Nanobody design against a Pelagibacterium DUF6665 family protein

Target: MTLRDSLDLIKAVNPEGGQAVLEHEILAERASSLNAAEARVQKTMAALHAENGDRPTLLADAREAVWAYFVQRELVGFRRHQDVIAAFNIPREVLNGLGMVRR

Starting nanobody, numbered sequentially along the chain: QVQLQESGGGLVQAGGSLRLSCKASGIEREPNAMTWYRQAPGKERELVALISNLGTKSTVDSVKGRFTISRDNVQNTVYLEMNNLKPEDTAVYYCNALTGKGFGSYWGQGTQVTVSS

In silico complex, binder last:
């Protein structure tokens, strides 16, 4: 079910205010999930760069966090991730291991 | 109640630049994000840029490399720096504070940007 589908259903039930309120609440929930995923990326990148622990585990955790973050970004509307790859200094080693795109 | 006031729009020739401002007032809780959207006549409102509460900046593909979102937490103001403007950037630009609560205006009146060829 898309955001548009959800908005259409709410309008059918509550036409007087549904679209603006629902759209804002859905976007705010997605922004909250994006913030949580971003925080995980920040934490796992810091751990990976500090080499604090078992490297295979650190790398797996970083890959999982980055993958989840990219998913949340796509749900918000971003198809490309170069801005955040640069901002978090995400190493190619992490990107190469996301399992869907090589290099 | 959150109130958002956009400014800085206008008429500009293709290749030109504009800086939009969004002053926020009445924000009682830190928003999850600050965003810019735009809506061209006859089209749906579309996301342009987002700045997270951690300060991470993102722009959509159609404006990547040309638009930059930024925030001044002291002034409670969000900016959209627009460079190398194209006629397809013509739209009303809206800012939004994504806080998750409240009825009333989630959107201000917007600011018109018109890019002539």
């Amino acid at each position: 079910m898309t955001l548009r589908d959800s908005l259409d259903l709410i309008k059918a039930v509550n036409p007087e205010g549904g679209q603006a309120v629902l759209e804002h609440e859905i976007l705010a929930e997605r922004a909250s999930s994006l913030n949580a995923a971003e925080a995980r990326v920040q934490k796992t990148m810091a751990a990976l760069h500090a080499e604090n622990g078992d490297r295979p585990t650190l790398l797996a955790d970083a890959r999982e966090a980055v993958w989840a973050y990219f998913v949340q970004r796509e749900l918000v509307g971003f198809r490309r991730h170069q801005d955040v790859i640069a901002a978090f200094n995400i190493p190619r080693e992490v990107l190469n291991g996301l399992g869907m795109v090589r290099r | 109640q959150v109130q958002l006031q956009e400014s800085g729009g206008g008429l500009v020739q293709a290749g030109g630049s504009l800086r939009l401002s969004c002053k926020a007032s009445g924000i009682e809780r830190e928003p999850n994000a600050m965003t810019w959207y735009r809506q061209a006549p006859g089209k749906e409102r579309e996301l342009v840029a987002l700045i997270s509460n951690l300060g991470t900046k993102s722009t959509v593909d159609s404006v990547k490399g040309r638009f930059t979102i930024s925030r001044d937490n002291v002034q409670n103001t969000v900016y959209l720096e627009m460079n190398n403007l194209k006629p397809e950037d013509t739209a009303v630009y809206y800012c939004n504070a994504l806080t998750g609560k409240g009825f009333g205006s989630y959107w201000g009146q917007g600011t018109q940007v018109t890019v002539s060829s």

All structures and binding outcomes here were predicted by computation, and none was measured in an experiment.

Round 1. The sequence containing S58I was predicted to bind the target far more loosely than the starting design. In the binder's CDR2, S58 had hydrogen-bonded to target R73 and rested against F78. Isoleucine is larger and has no hydroxyl to make that bond. The variant had no reliable placement on the target, and the change was dropped.

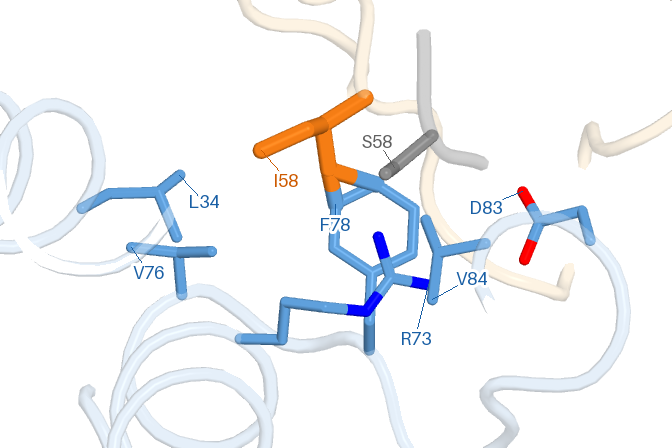
S58I near target R73, F78 and V84, with the old side chain in gray, the new one in orange and target residues in blue. Only one of the repeated predictions is pictured each time, with dashes for its possible hydrogen bonds; some don't hold up in repeat predictions, and the text doesn't count them.

Round 2. Given L50G/T56N, the variant was expected to fall far short of the starting design. In CDR2, L50 had lain against target L34 and F78, and T56 had hydrogen-bonded to target E38. The nanobody now docked differently, with G50 only grazing target W67 and N56 bonding to E74. Losing the leucine's hydrophobic contact may have unseated it, though the two changes were not separated.

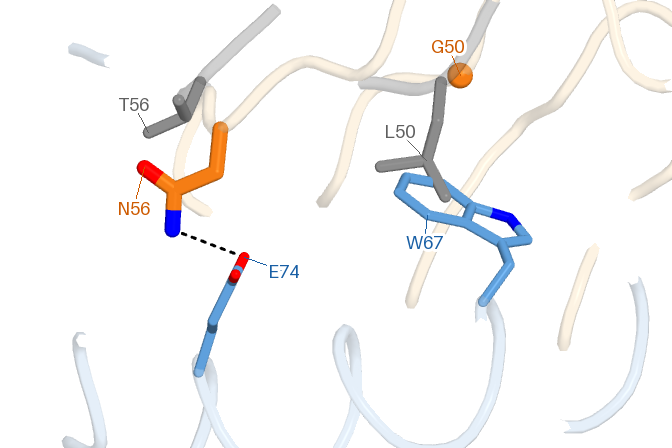
L50G/T56N with target W67 and E74, the old binder overlaid on the new pose.

Round 3. S52Y/T59V was predicted to be much weaker than the starting design. Within CDR2, S52 had hydrogen-bonded to target E38, and the backbone of T59 to target D83. No dependable pose emerged for the variant. A tyrosine ring may not fit where the small serine met E38, but the valine could also have contributed.

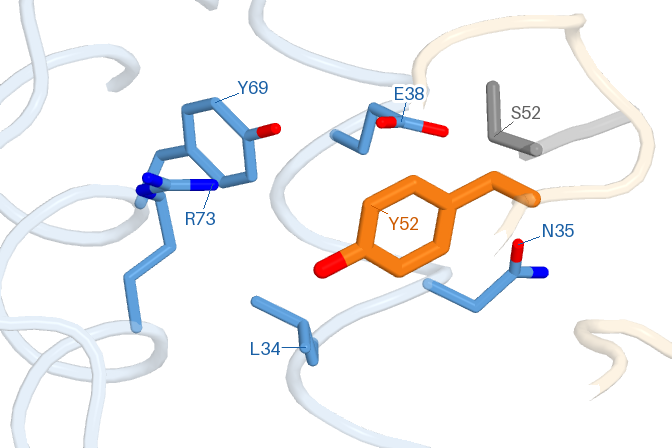
S52Y near target L34, N35, E38 and Y69.

Round 4. All told, the S58L variant was modelled as binding far more weakly than the starting design, and its position on the target was uncertain. Leucine branches further from the backbone than isoleucine, yet it replaced the serine no better. Both add bulk beside target F78, and neither can hydrogen-bond to R73, so size or lost polarity could have been responsible.

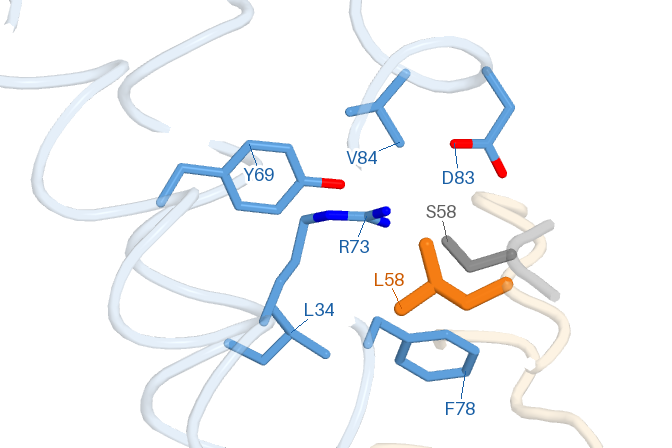
S58L among target L34, R73, F78 and V84.

Round 5. The sequence containing L98I/F103H was predicted to bind about as tightly as the starting design. In CDR3, I98 touched target A31 as the leucine had, while position 103 made no lasting contact with either side chain. The backbone of binder S105 gained a hydrogen bond to target H24, and framework L47 lost touch with target V76. Neither change was kept.

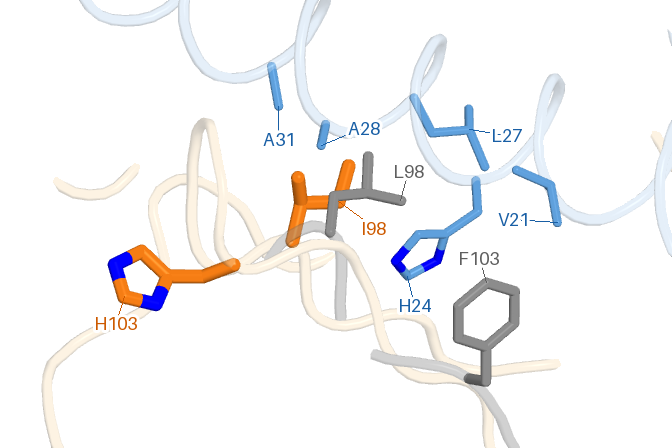
L98I/F103H near target H24, L27, A28 and A31.

Round 6. Given L54Y/T56D, the variant was expected to bind far less well than the starting design. Both CDR2 residues had met target E38, L54 by packing and T56 by a hydrogen bond. The variant could not be placed with confidence. Aspartate would bring a negative charge close to that glutamate, a plausible source of repulsion, although the bulkier tyrosine came with it.

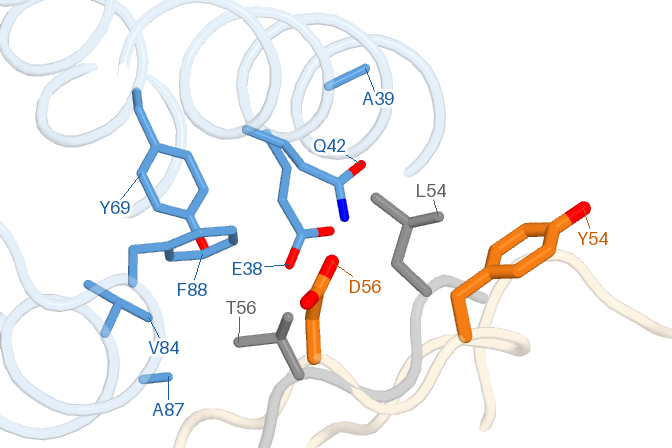
L54Y/T56D overlaid on the earlier pose, near target E38, A39, Q42 and Y69.

Round 7. S58F/G100H came out much weaker than the starting design in the prediction, with no trustworthy pose. Phenylalanine removed the serine hydroxyl that had bonded to target R73, while histidine added a side chain where G100 of CDR3 had just brushed target A28. The earlier results at position 58 made the phenylalanine a likely cause, without clearing the histidine.

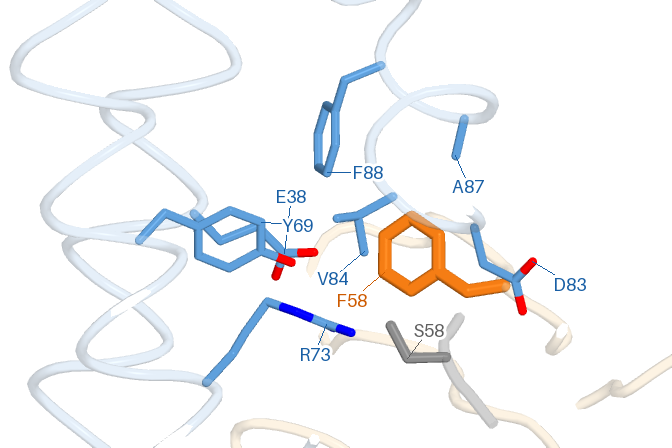
S58F near target Y69, R73, D83 and V84.

Round 8. All told, the L98V/F103L variant was predicted to bind more strongly than the starting design, and it became the best design so far. L98 had touched only target A31, whereas V98 lay against L27, A28 and A31. The shorter side chain may have let CDR3 settle closer to this helix, whose alanines leave a shallow hydrophobic surface. L103, like the phenylalanine, made no consistent contact, but neither change was tried alone. The backbone of binder S105 also bonded to target H24, as it had in round 5 without a predicted gain.

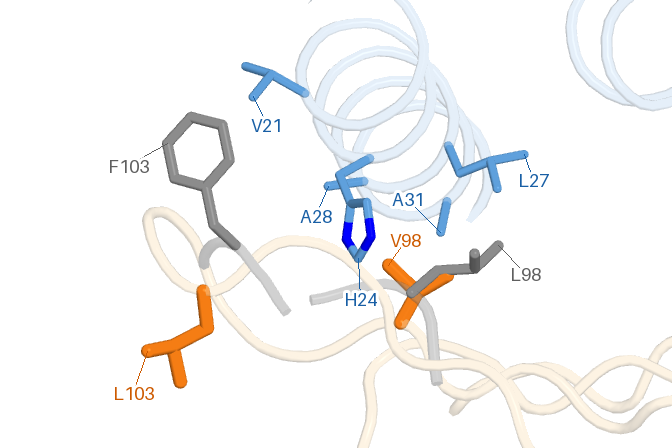
L98V/F103L beside target H24, L27, A28 and A31.

Round 9. The sequence containing T56Y/Y106H was predicted to bind more loosely than the best design so far. Y56 gave up the threonine's hydrogen bond to target E38, instead packing against E38, A87 and F88 and bonding to Q42. Binder L54 also reached target A39. Position 106 in CDR3 had no stable contact before or after. The added contacts did not explain the decline, which could have come from either change, and both were discarded.

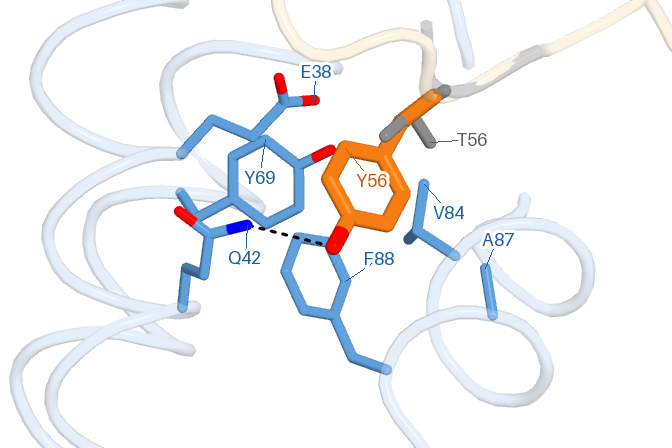
T56Y near target E38, Q42, A87 and F88.

Round 10. Given S105V, the variant was expected to surpass the best design so far. In CDR3, S105 had touched target L27 and bonded to H24 through its backbone. V105 lay against H24, L27 and A28, and its methyl groups probably suited this largely nonpolar face better than a hydroxyl did. The predicted gain came despite the loss of that backbone bond and of another between binder N32 and target N35. S105V was carried forward along with L98V/F103L.

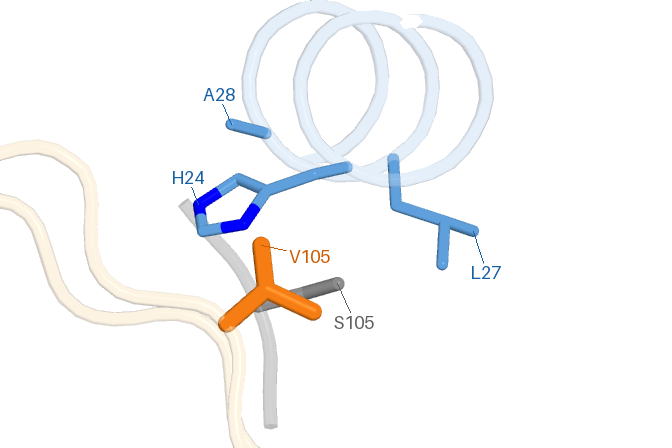
S105V beside target H24, L27 and A28.

Round 11. S58Y was predicted to be much weaker than the best design so far, and it yielded no convincing pose. Tyrosine has a hydroxyl, as serine does, but holds it at the far end of a rigid ring. That probably left it unable to reproduce the serine's bond to target R73 in the space beside F78.

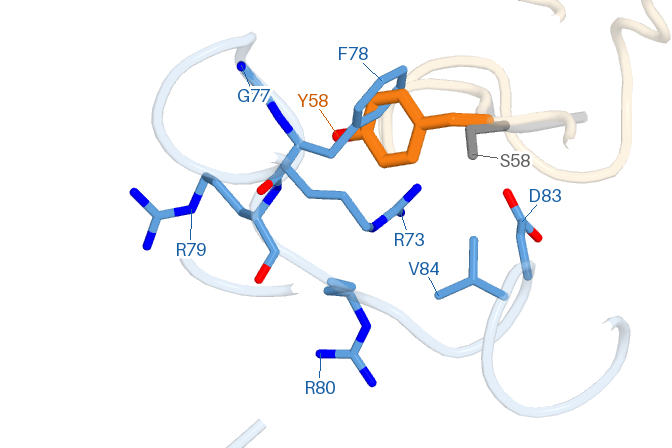
S58Y overlaid on the earlier pose, near target R73, F78, D83 and V84.

Round 12. All told, the A33M variant was modelled as binding no differently from the best design so far. A33 in CDR1 had made no regular contact, while methionine reached target A31 and L34. Binder N53 also gained packing and a backbone hydrogen bond with target N35. However, binder L47 lost contact with target V76, and binder V98 with target A28. The gains and losses may have cancelled, and alanine was retained.

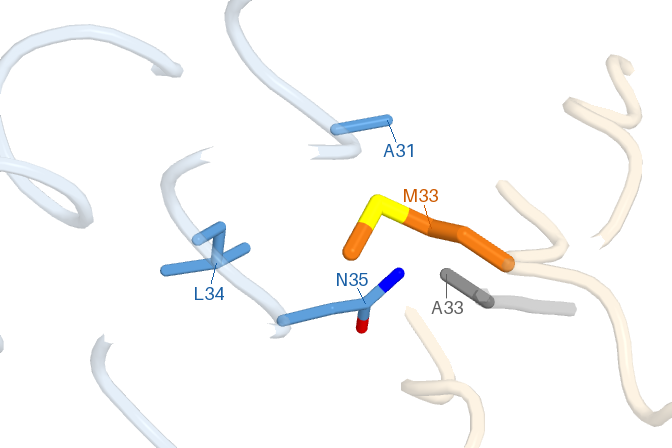
A33M beside target A31, L34 and N35.

Round 13. The sequence containing S58Y/T59K was predicted to bind far more loosely than the best design so far. Before the changes, S58 had bonded to target R73 and the T59 backbone to target D83, and afterwards the docking was uncertain. A lysine near the acidic D83 might seem helpful, but it did not offset the tyrosine, which had fared similarly alone.

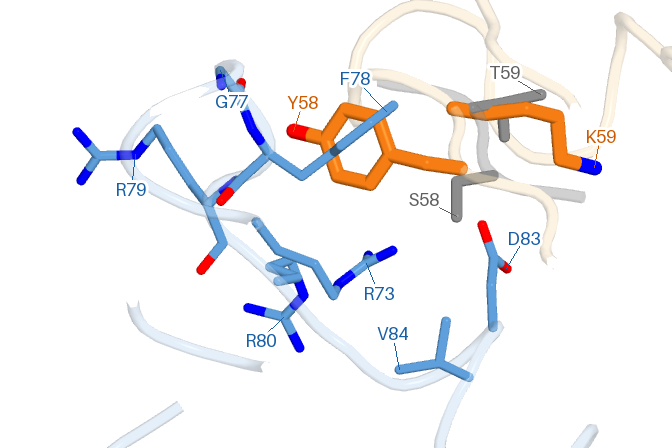
S58Y/T59K overlaid on the earlier pose, near target R73, F78, R80 and D83.

Round 14. Given L103P, the variant was expected to roughly equal the best design so far. In that design, the backbone of L103 in CDR3 had a hydrogen bond to target H24. Proline, which lacks a backbone NH, lost this bond and touched target A28 instead, while binder N32 regained its backbone bond to target N35. The exchange appeared even, and leucine stayed.

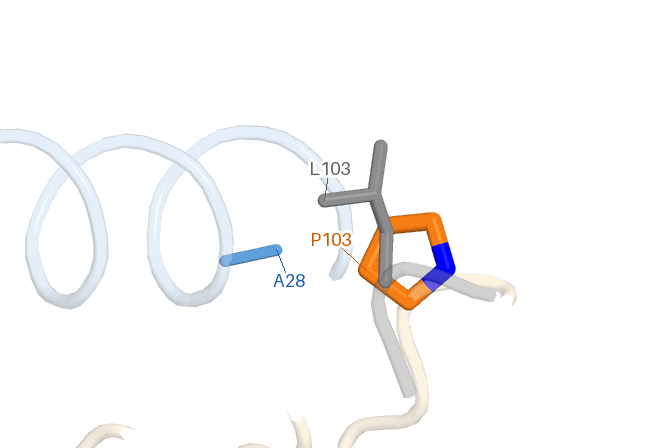
L103P next to target A28.

Round 15. T56D was predicted to be much weaker than the best design so far, with no credible placement on the target. The threonine could donate a hydrogen bond to target E38, whereas a charged aspartate cannot and would probably repel it. Tested alone, this change suggested that the aspartate had been enough to account for round 6.

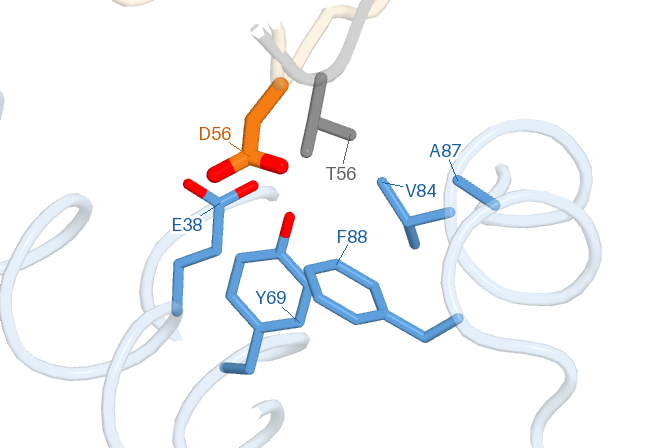
T56D overlaid on the earlier pose, near target E38, Y69, A87 and F88.

Round 16. All told, the S52E/T56M variant was predicted to bind far more weakly than the best design so far. Both hydroxyls that had bonded to target E38 were gone. E52 packed against target L34, E38 and Y69 and bonded to Y69, but brought its negative charge close to E38. M56 made a backbone bond to E38 and lay against it and target V84, A87 and F88. Binder T59 lost its backbone bond to target D83. Charge repulsion was a likely cause, though the methionine's share was unknown.

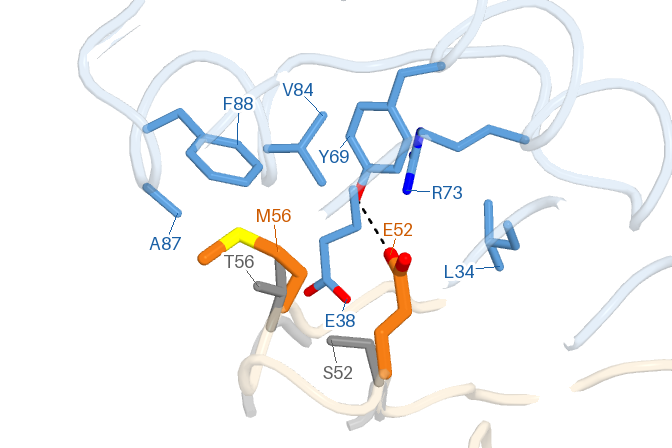
S52E/T56M among target L34, E38, Y69, V84, A87 and F88.

Round 17. The sequence containing T56I was predicted to bind about as tightly as the best design so far. Isoleucine keeps threonine's branched shape without the hydroxyl, so the hydrogen bond to target E38 gave way to packing against E38, V84, A87 and F88. This hydrophobic contact apparently made up for the bond. The change was not adopted.

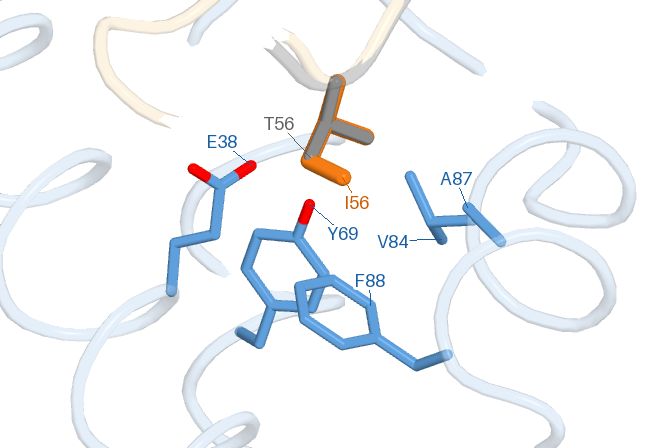
T56I beside target E38, V84, A87 and F88.

Round 18. Given S58Q/V105T, the variant was expected to fall far short of the best design so far. Q58 kept the hydrogen bond to target R73 and the contact with F78, and also reached V84. The more polar T105 still touched target H24 and A28 but no longer L27. The pose shifted, bringing framework Y37 onto target L27 and breaking the backbone bond from binder T59 to target D83. The longer glutamine may have displaced CDR2, or the threonine may have loosened CDR3. Keeping the R73 bond was not enough.

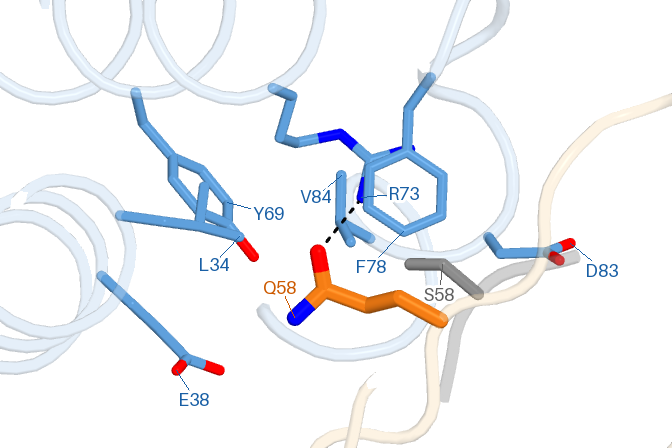
S58Q near target R73, F78, D83 and V84.

The best design overall was that of round 10, carrying L98V/F103L/S105V. It was predicted to bind far better than the starting design, with a confidently modelled interface.

Final sequence: QVQLQESGGGLVQAGGSLRLSCKASGIEREPNAMTWYRQAPGKERELVALISNLGTKSTVDSVKGRFTISRDNVQNTVYLEMNNLKPEDTAVYYCNAVTGKGLGVYWGQGTQVTVSS

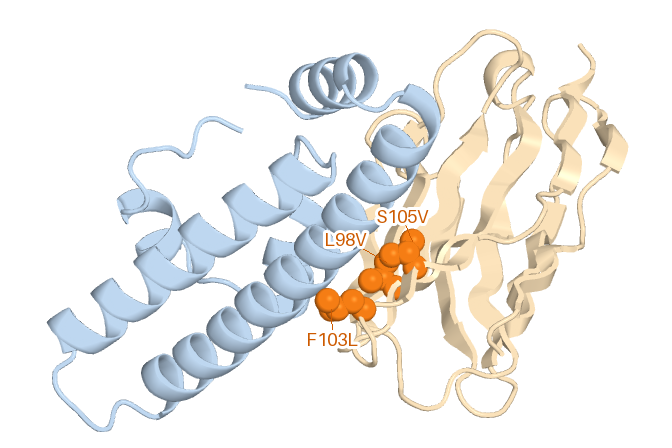
The final complex, with the target in pale blue, the binder in pale orange and the side chains changed from the start as orange spheres.

The predictions favored compact hydrophobic side chains against the target helix bearing H24, L27, A28 and A31. Binder V98 and V105 filled that role, with the clearest evidence for V105, and N32 and W107 packed against the same helix. Position 103 bonded to H24 through its backbone and also tolerated proline.

Elsewhere, the predictions favored the starting residues. Binder L47, L50 and V60 gave hydrophobic cover to target F78, while the T59 backbone and a K64 salt bridge held target D83. Target E38 was well served by the small, neutral hydrogen-bond donors S52 and T56, although isoleucine did about as well at 56. Serine was preferred at binder position 58, beside target R73 and F78, where every variant with a larger residue was predicted to bind far worse. The main things to avoid were bulk at 58, negative charge facing E38 and, less certainly, a large ring at 52 or removal of the leucine at 50.